# Side-chain swaps in a minibinder against a bacterial glycosyltransferase domain

The target was the C-terminal domain of a bacterial glycosyltransferase 28.

Target sequence: MIFLTIGTQLPFDRLVKSIDEIAPDLPWPVFAQIGESDYRPREFDWVTTLEPRVFEEKFRAAHIIVSHAGVGTILTAQRLYKPIVLFPREARYGEHRNDHQLATCSQLEGRAGISIARNRDELKESIRTMEKVPPSCSADARDVFIKNLNQAISKLLTS

Starting binder sequence: HHHHHRRLTEEERERVQRILQRARNPEDLQEFAEEAEELDEEDEDKGPVARVVLIAVNDYLPPLAEAAMREALRIMKRNPDLARLVKKFVESLQ

A model of the two together, with the target as the first chain:
Amino acid sequence: MIFLTIGTQLPFDRLVKSIDEIAPDLPWPVFAQIGESDYRPREFDWVTTLEPRVFEEKFRAAHIIVSHAGVGTILTAQRLYKPIVLFPREARYGEHRNDHQLATCSQLEGRAGISIARNRDELKESIRTMEKVPPSCSADARDVFIKNLNQAISKLLTS
Amino acid sequence: HHHHHRRLTEEERERVQRILQRARNPEDLQEFAEEAEELDEEDEDKGPVARVVLIAVNDYLPPLAEAAMREALRIMKRNPDLARLVKKFVESLQ
Repeated sequence: MIFLTIGTQLPFDRLVKSIDEIAPDLPWPVFAQIGESDYRPREFDWVTTLEPRVFEEKFRAAHIIVSHAGVGTILTAQRLYKPIVLFPREARYGEHRNDHQLATCSQLEGRAGISIARNRDELKESIRTMEKVPPSCSADARDVFIKNLNQAISKLLTS
Repeated sequence: HHHHHRRLTEEERERVQRILQRARNPEDLQEFAEEAEELDEEDEDKGPVARVVLIAVNDYLPPLAEAAMREALRIMKRNPDLARLVKKFVESLQ
């Protein structure tokens, strides 16, 4: 199964429509959470929202995640060892106030288990060629990050 | 920027504290992620800080974590009330 999720707060018709158009050519069936999107897919099952337990169940059952470039979704994919194709919202299409998601994608470029697609053809290619994601994060790296963050805030407050 | 330090209203402080409390609970992760997205649309200052909190409570992703920390620190330098709330939260994770 391919799990398509765009969150529940903002429409993302460009992504939903792009996946609908390529769905017959994809290696697995799509299931989608389309939130506030106006476009209604024809090639796959969808819902507007999912309860947290069902959302995690779909995430765990997926072979691949297709999503906007929201940090929450990216971190969930990493925690569950899921390959993810990111399709960033862009301000030029009125999809977001700013281009934070493009910046997020730029910072993740080249990372194993993360592919970035900007159009329909790139979505298809990424989904068809995406490789398994090995576990990569050590438990200690998070603790070091938390320590560094705490120290940085402390320096900021004493300046 | 010294005389332009942002202050949090009581409502804003309570909202930030509620969001931080929910970030601790894995069952609330989806709801927290959606609130963080809403903050990005409402207030460009709070969005980056919410992202660094998400990283701190989830799994470490080095390029994203370092960029989020730089962004959030720039904002917290101009908003010491927010910096103190986030620092209290980060200390509670240790």

Nothing was tested at the bench; all structures and effects on binding were computed predictions.

## The binder's helical contacts

Carrying Val52 to Trp and Lys87 to Tyr, the binder was predicted to bind far more weakly than the starting design. Val52, in helix 3, had rested against the target's Leu149, while Lys87, in helix 5, had hydrogen-bonded to its Asn150 and Ser154. The variant could not be placed reliably on the target. Either aromatic ring may have been too bulky for its site, and neither swap was kept.

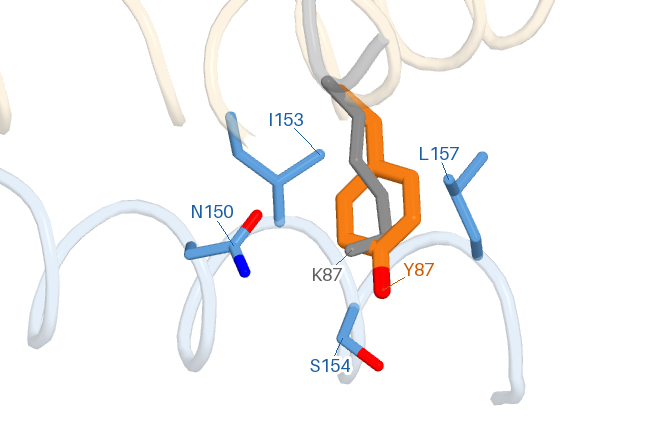
The binder's Lys87 to Tyr swap, old side chain in gray and new in orange, with target residues Asn150, Ile153, Ser154 and Leu157 in blue. Each close-up shows one of several predicted models, with close polar atoms joined by dashes; some don't hold up in repeat predictions, and the text doesn't count them.

Judged against the starting design, the variant with Asp40 to Leu and Arg51 to Lys had a firmer predicted hold. In helix 2, Asp40 had only grazed the target's Asn98, whereas Leu40 hydrogen-bonded to it through the backbone and lay against His100. Lys51 kept arginine's contact with the target's Val71 but gave up His100, and the binder's Glu37 gained hydrogen bonds to His100 and the Val71 backbone. The pair may have let helix 2 settle around the histidine, and both swaps were carried forward.

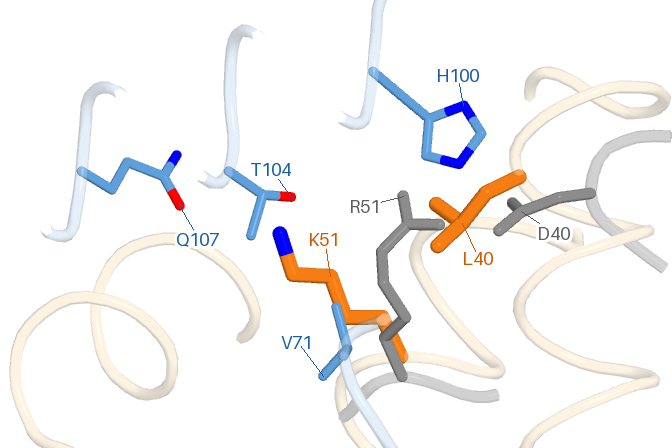
Asp40 to Leu and Arg51 to Lys, with target residues Val71, His100, Thr104 and Gln107.

## The loop between helices 3 and 4

Calculations indicated that Leu61 to Ala with Pro63 to Ile strongly disfavored complex formation relative to the best design so far. Ala61 left the target's Leu108 and Arg111 for Leu75. Ile63 kept proline's contact with Arg111 and added Gln78 and Leu108. These additions evidently did not compensate, perhaps because the loop had lost both a large nonpolar side chain and a rigid proline.

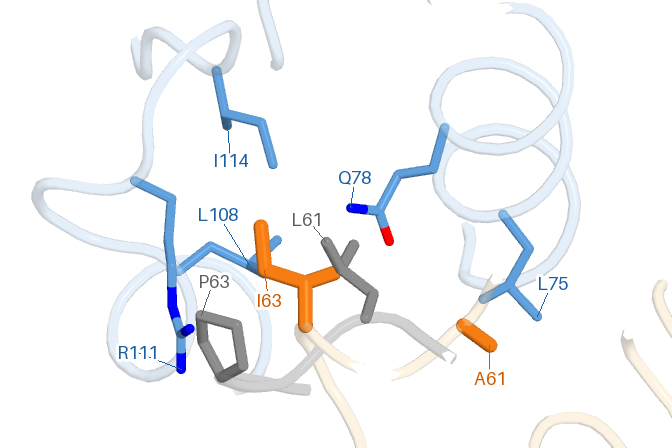
Leu61 to Ala and Pro63 to Ile, the old binder overlaid on the new pose, with target residues Leu75, Gln78, Leu108 and Arg111.

With Arg22 to Lys and Leu64 to Phe, the binder was expected to bind more strongly than the best design so far. Position 22, in helix 1, made no lasting target contact with either side chain. Phe64 retained leucine's contacts with the target's Gln107 and Leu108 and also reached Val71 and Thr104, while the binder's Tyr60 gained a contact with Arg79 and a hydrogen bond to Tyr81. Fuller coverage of this largely nonpolar patch by the ring was the likelier cause, although it was not tested alone. This variant became the best design so far.

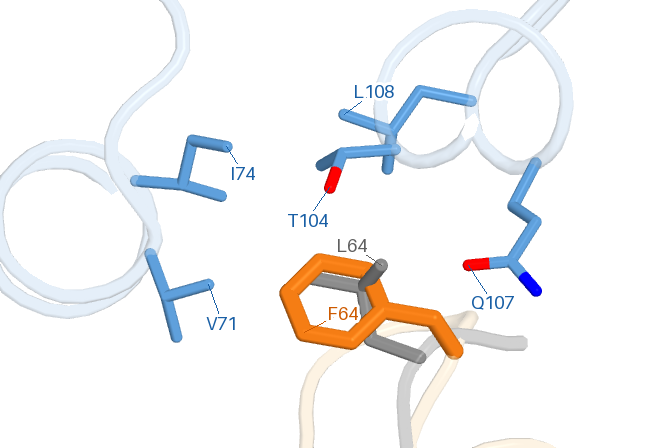
Leu64 to Phe, with target residues Val71, Ile74, Thr104, Gln107 and Leu108.

## Helix 2 and the loop

The variant combining Ala33 to Gly and Ala67 to Arg had a much looser modelled hold than the best design so far. Position 33 only brushed the target near Gly72, and position 67 only brushed Gln107, both before and after. These contacts did not explain the loss, though glycine may have destabilized helix 2.

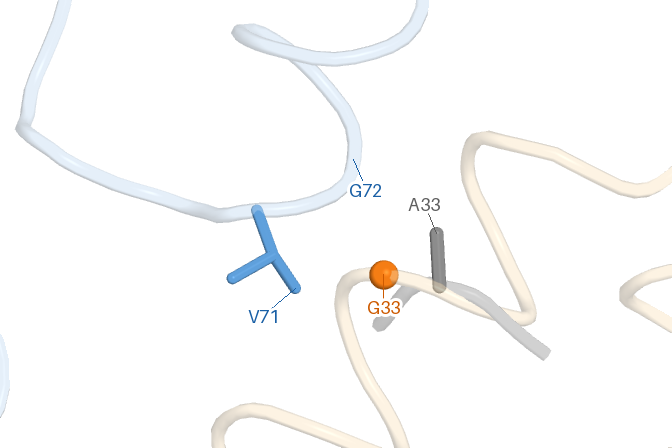
Ala33 to Gly, with target residues Val71 and Gly72.

Glu34 to Met together with Asp59 to Glu was calculated to disfavor the complex heavily. Glu34 had hydrogen-bonded to the backbone of the target's Thr8, a bond that methionine, though still touching Thr8, did not make. Glu59 met the target's Gln78 and Arg79, where aspartate had made only faint contact. The binder's Glu37, Leu40 and Glu41 also lost hydrogen bonds, suggesting that helix 2 had loosened.

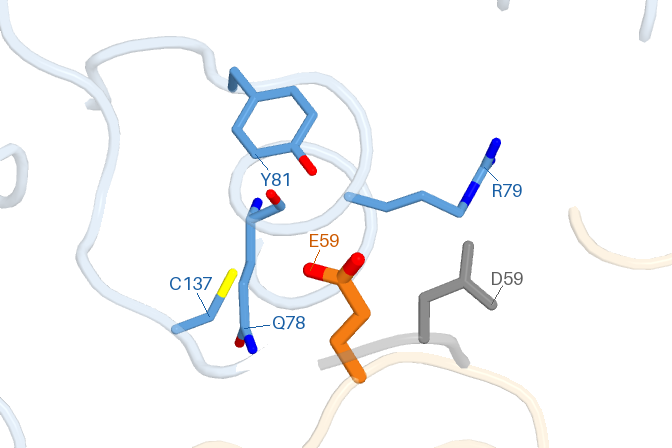
Asp59 to Glu, the old binder overlaid on the new pose, with target residues Gln78, Arg79, Tyr81 and Cys137.

Bearing Glu42 to Lys and Pro62 to Gln, the binder was predicted to be far weaker than the best design so far. Position 42 remained at the fringe of the target's Arg97, although now with a like charge. Gln62 met the target's Ala141 instead of Leu75, and the binder's Tyr60 lost its bond to Tyr81. Removing the proline may have reshaped the loop.

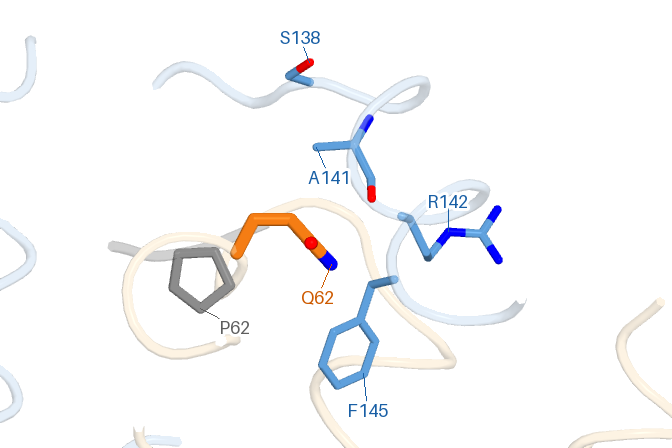
Pro62 to Gln, the old binder overlaid on the new pose, with target residues Ser138, Ala141, Arg142 and Phe145.

Against the best design so far, the Lys51 to Met and Tyr60 to Leu variant had a much looser computed grip. Met51 still touched the target's Val71 but carried no charge. Leu60 stayed against the target's Arg79 and added Gln78, yet lost Cys137 and, lacking a hydroxyl, the bond to Tyr81. Either the missing charge or the missing phenol could have mattered.

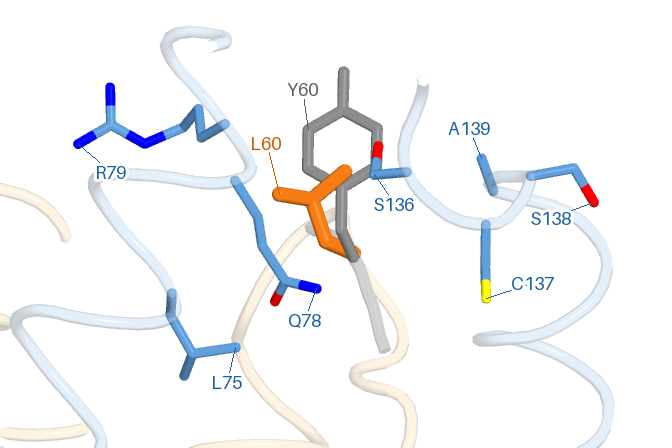
Tyr60 to Leu, with target residues including Gln78, Arg79 and Cys137.

Calculations indicated that Leu61 to Ala with Ala65 to Leu disfavored binding. In the best design so far, Leu61 lay against the target's Ala141, Arg142 and Phe145, with a backbone hydrogen bond to Gln78. Ala61 replaced all this with a backbone bond to the target's Ser138. Leu65, in helix 4, touched Phe145 just as alanine had, so its extra bulk apparently did not make up for the lost packing.

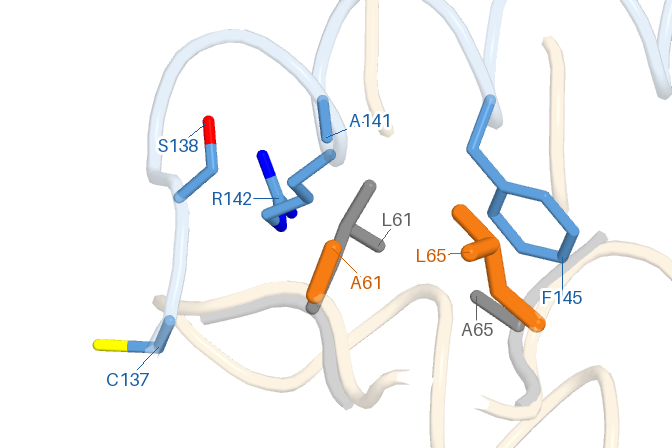
Leu61 to Ala and Ala65 to Leu, with target residues Ser138, Ala141, Arg142 and Phe145.

## The helices on either side of the loop

Carrying Glu37 to Pro and Glu38 to Gln, the binder was expected to be much weaker than the best design so far. Glu37 had hydrogen-bonded to the target's His100, Gln101 and Val71 backbone, whereas Glu38 had merely skimmed Gln9. Neither replacement kept steady contact, and the binder's Glu34 and Leu40 lost hydrogen bonds too. Proline lacks a carboxylate and disrupts helices, which made it the likelier cause.

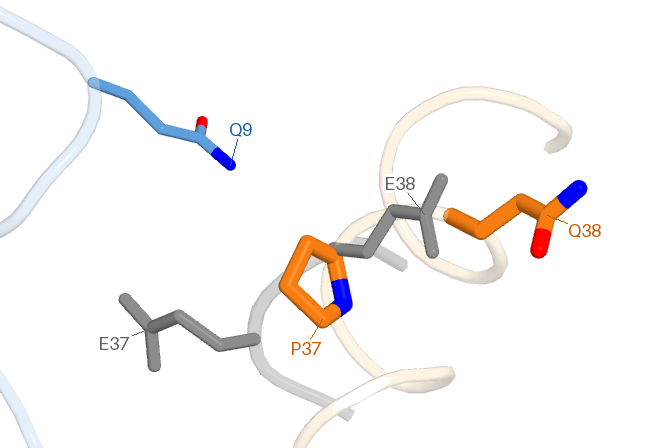
Glu37 to Pro and Glu38 to Gln, the old binder overlaid on the new pose, with target residue Gln9.

The variant with Ile55 to Ser and Leu73 to Ile had a far looser predicted hold than the best design so far. Ser55, in helix 3, still touched the target's Phe145, and Ile73, in helix 4, still touched Ala152, Ile153 and Leu156. These unchanged partners left the result unexplained, though a small polar serine would be a poor cover for an aromatic ring.

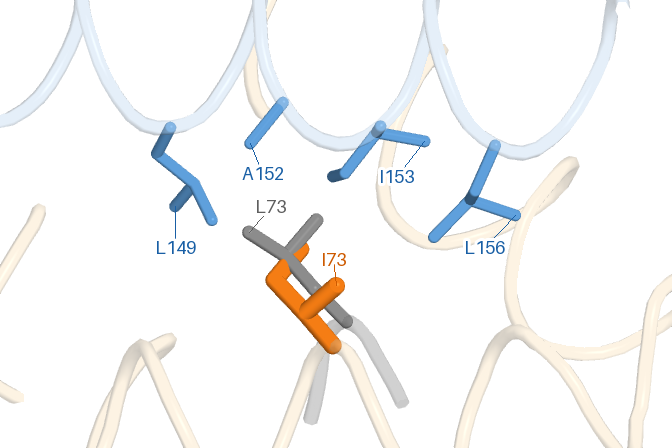
Leu73 to Ile, with target residues Leu149, Ala152, Ile153 and Leu156.

## The loop's prolines and the flanking helices

Glu42 to Trp with Pro63 to Gln was computed to work strongly against complex formation. Trp42 made fuller contact with the target's Arg97 than glutamate had. However, Pro63 had nestled against the target's Leu108 and Arg111, and Gln63 only grazed the arginine. The binder's Tyr60 again lost its bond to Tyr81, consistent with a disturbed loop.

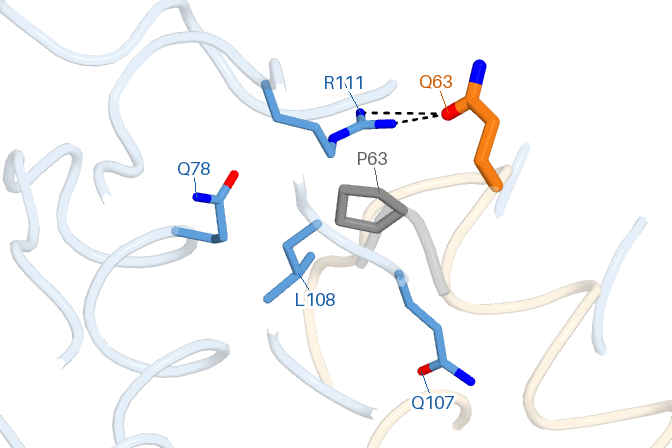
Pro63 to Gln, with target residues Gln78, Gln107, Leu108 and Arg111.

With Pro63 to Ile and Leu73 to Lys, the binder was predicted to be far weaker than the best design so far. No dependable arrangement of the complex emerged. Besides removing the proline, this variant put a charge where leucine had met the target's nonpolar Ala152, Ile153 and Leu156, a plausible additional cost.

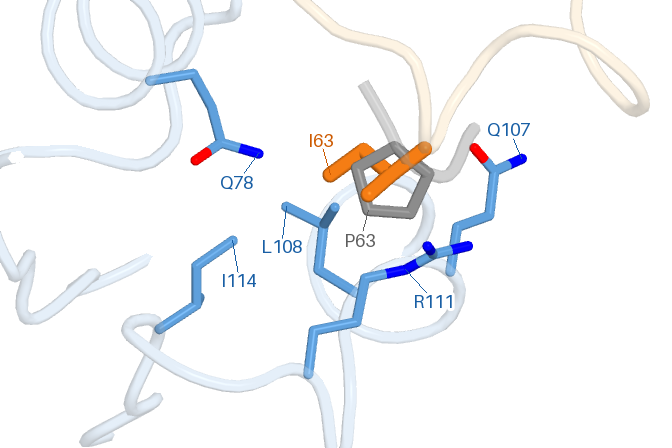
Pro63 to Ile, with target residues including Leu108 and Arg111.

Judged against the best design so far, the Glu41 to Met and Pro62 to Lys variant had a much looser modelled hold. Glu41 had hydrogen-bonded to the backbone of the target's Arg97 and, through its own backbone, to Asn98. Met41 made neither bond and lay against the target's Leu10 and His96. Lys62, like Gln62 earlier, exchanged Leu75 for Ala141, and the binder's Asn58 lost its backbone bond to Arg142. Both helix 2 and the loop thus appeared less well anchored.

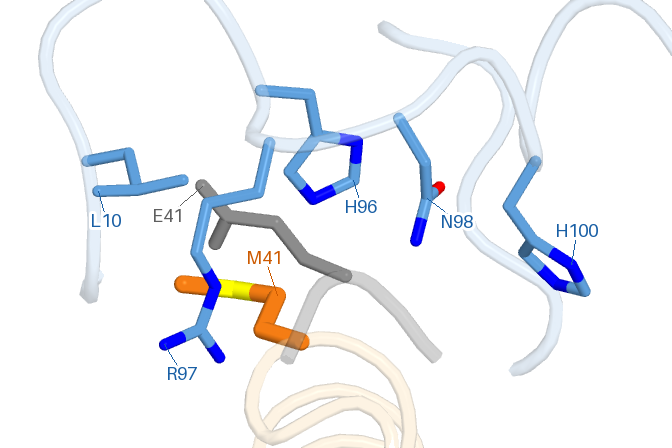
Glu41 to Met, with target residues Leu10, His96, Arg97 and Asn98.

Calculations indicated that Lys51 to Asp with Pro63 to Arg greatly disfavored the complex, and its geometry was too uncertain to assign contacts. Aspartate shortened and reversed the charge of a side chain that had reached the target's Val71. Arginine, replacing a proline beside the target's Arg111, may have been repelled. Neither swap was kept.

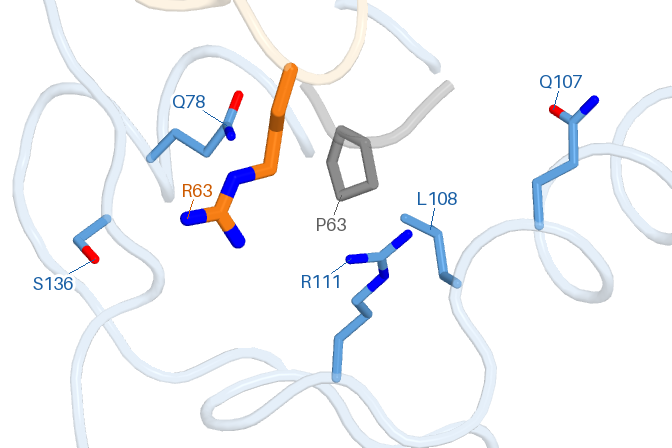
Pro63 to Arg, the variant overlaid on the earlier design's pose, with target residues including Leu108 and Arg111.

## The interface as a whole

The best design overall carried Arg22 to Lys, Asp40 to Leu, Arg51 to Lys and Leu64 to Phe. It was predicted to bind far better than the starting design, with a confidently modelled interface.

Final binder sequence: HHHHHRRLTEEERERVQRILQKARNPEDLQEFAEEAEELLEEDEDKGPVAKVVLIAVNDYLPPFAEAAMREALRIMKRNPDLARLVKKFVESLQ

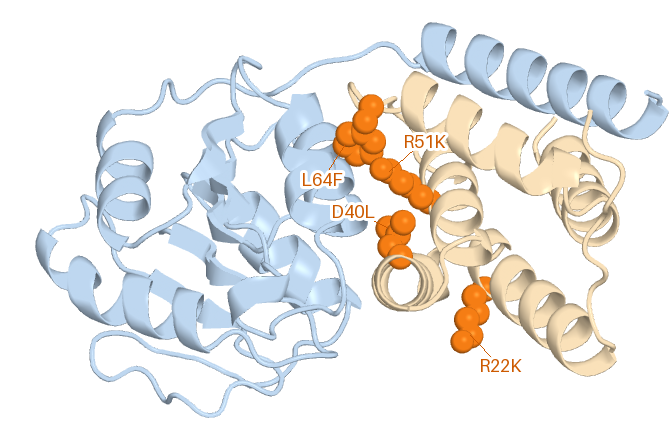
The final complex, target in pale blue and binder in pale orange, with side chains that differ from the start as orange spheres.

Because swaps came in pairs, preferences at single positions remained inferences. In the binder's helix 2, the predictions favored glutamates at 34, 37 and 41, bonding to the target's Thr8 and its stretch from Arg97 to Gln101, with leucine at 40 against His100. In helix 3 they favored lysine at 51 beside the target's Val71, and valine at 52 and isoleucine at 55 against Phe145.

In the loop, they favored tyrosine at 60 for the target's Tyr81, leucine at 61 near Phe145, prolines at 62 and 63, and phenylalanine at 64 across Val71, Thr104 and Leu108. Against the target's last helix, they favored leucine at 73 on the nonpolar face and lysine at 87 bonding to Asn150 and Ser154.

The predictions argued against replacing either loop proline, shrinking the binder's Leu61 or Ile55, trading its hydrogen-bonding glutamates for methionine, placing glycine or proline in helix 2, and adding charge at 73 or aromatic bulk at 52 and 87 together.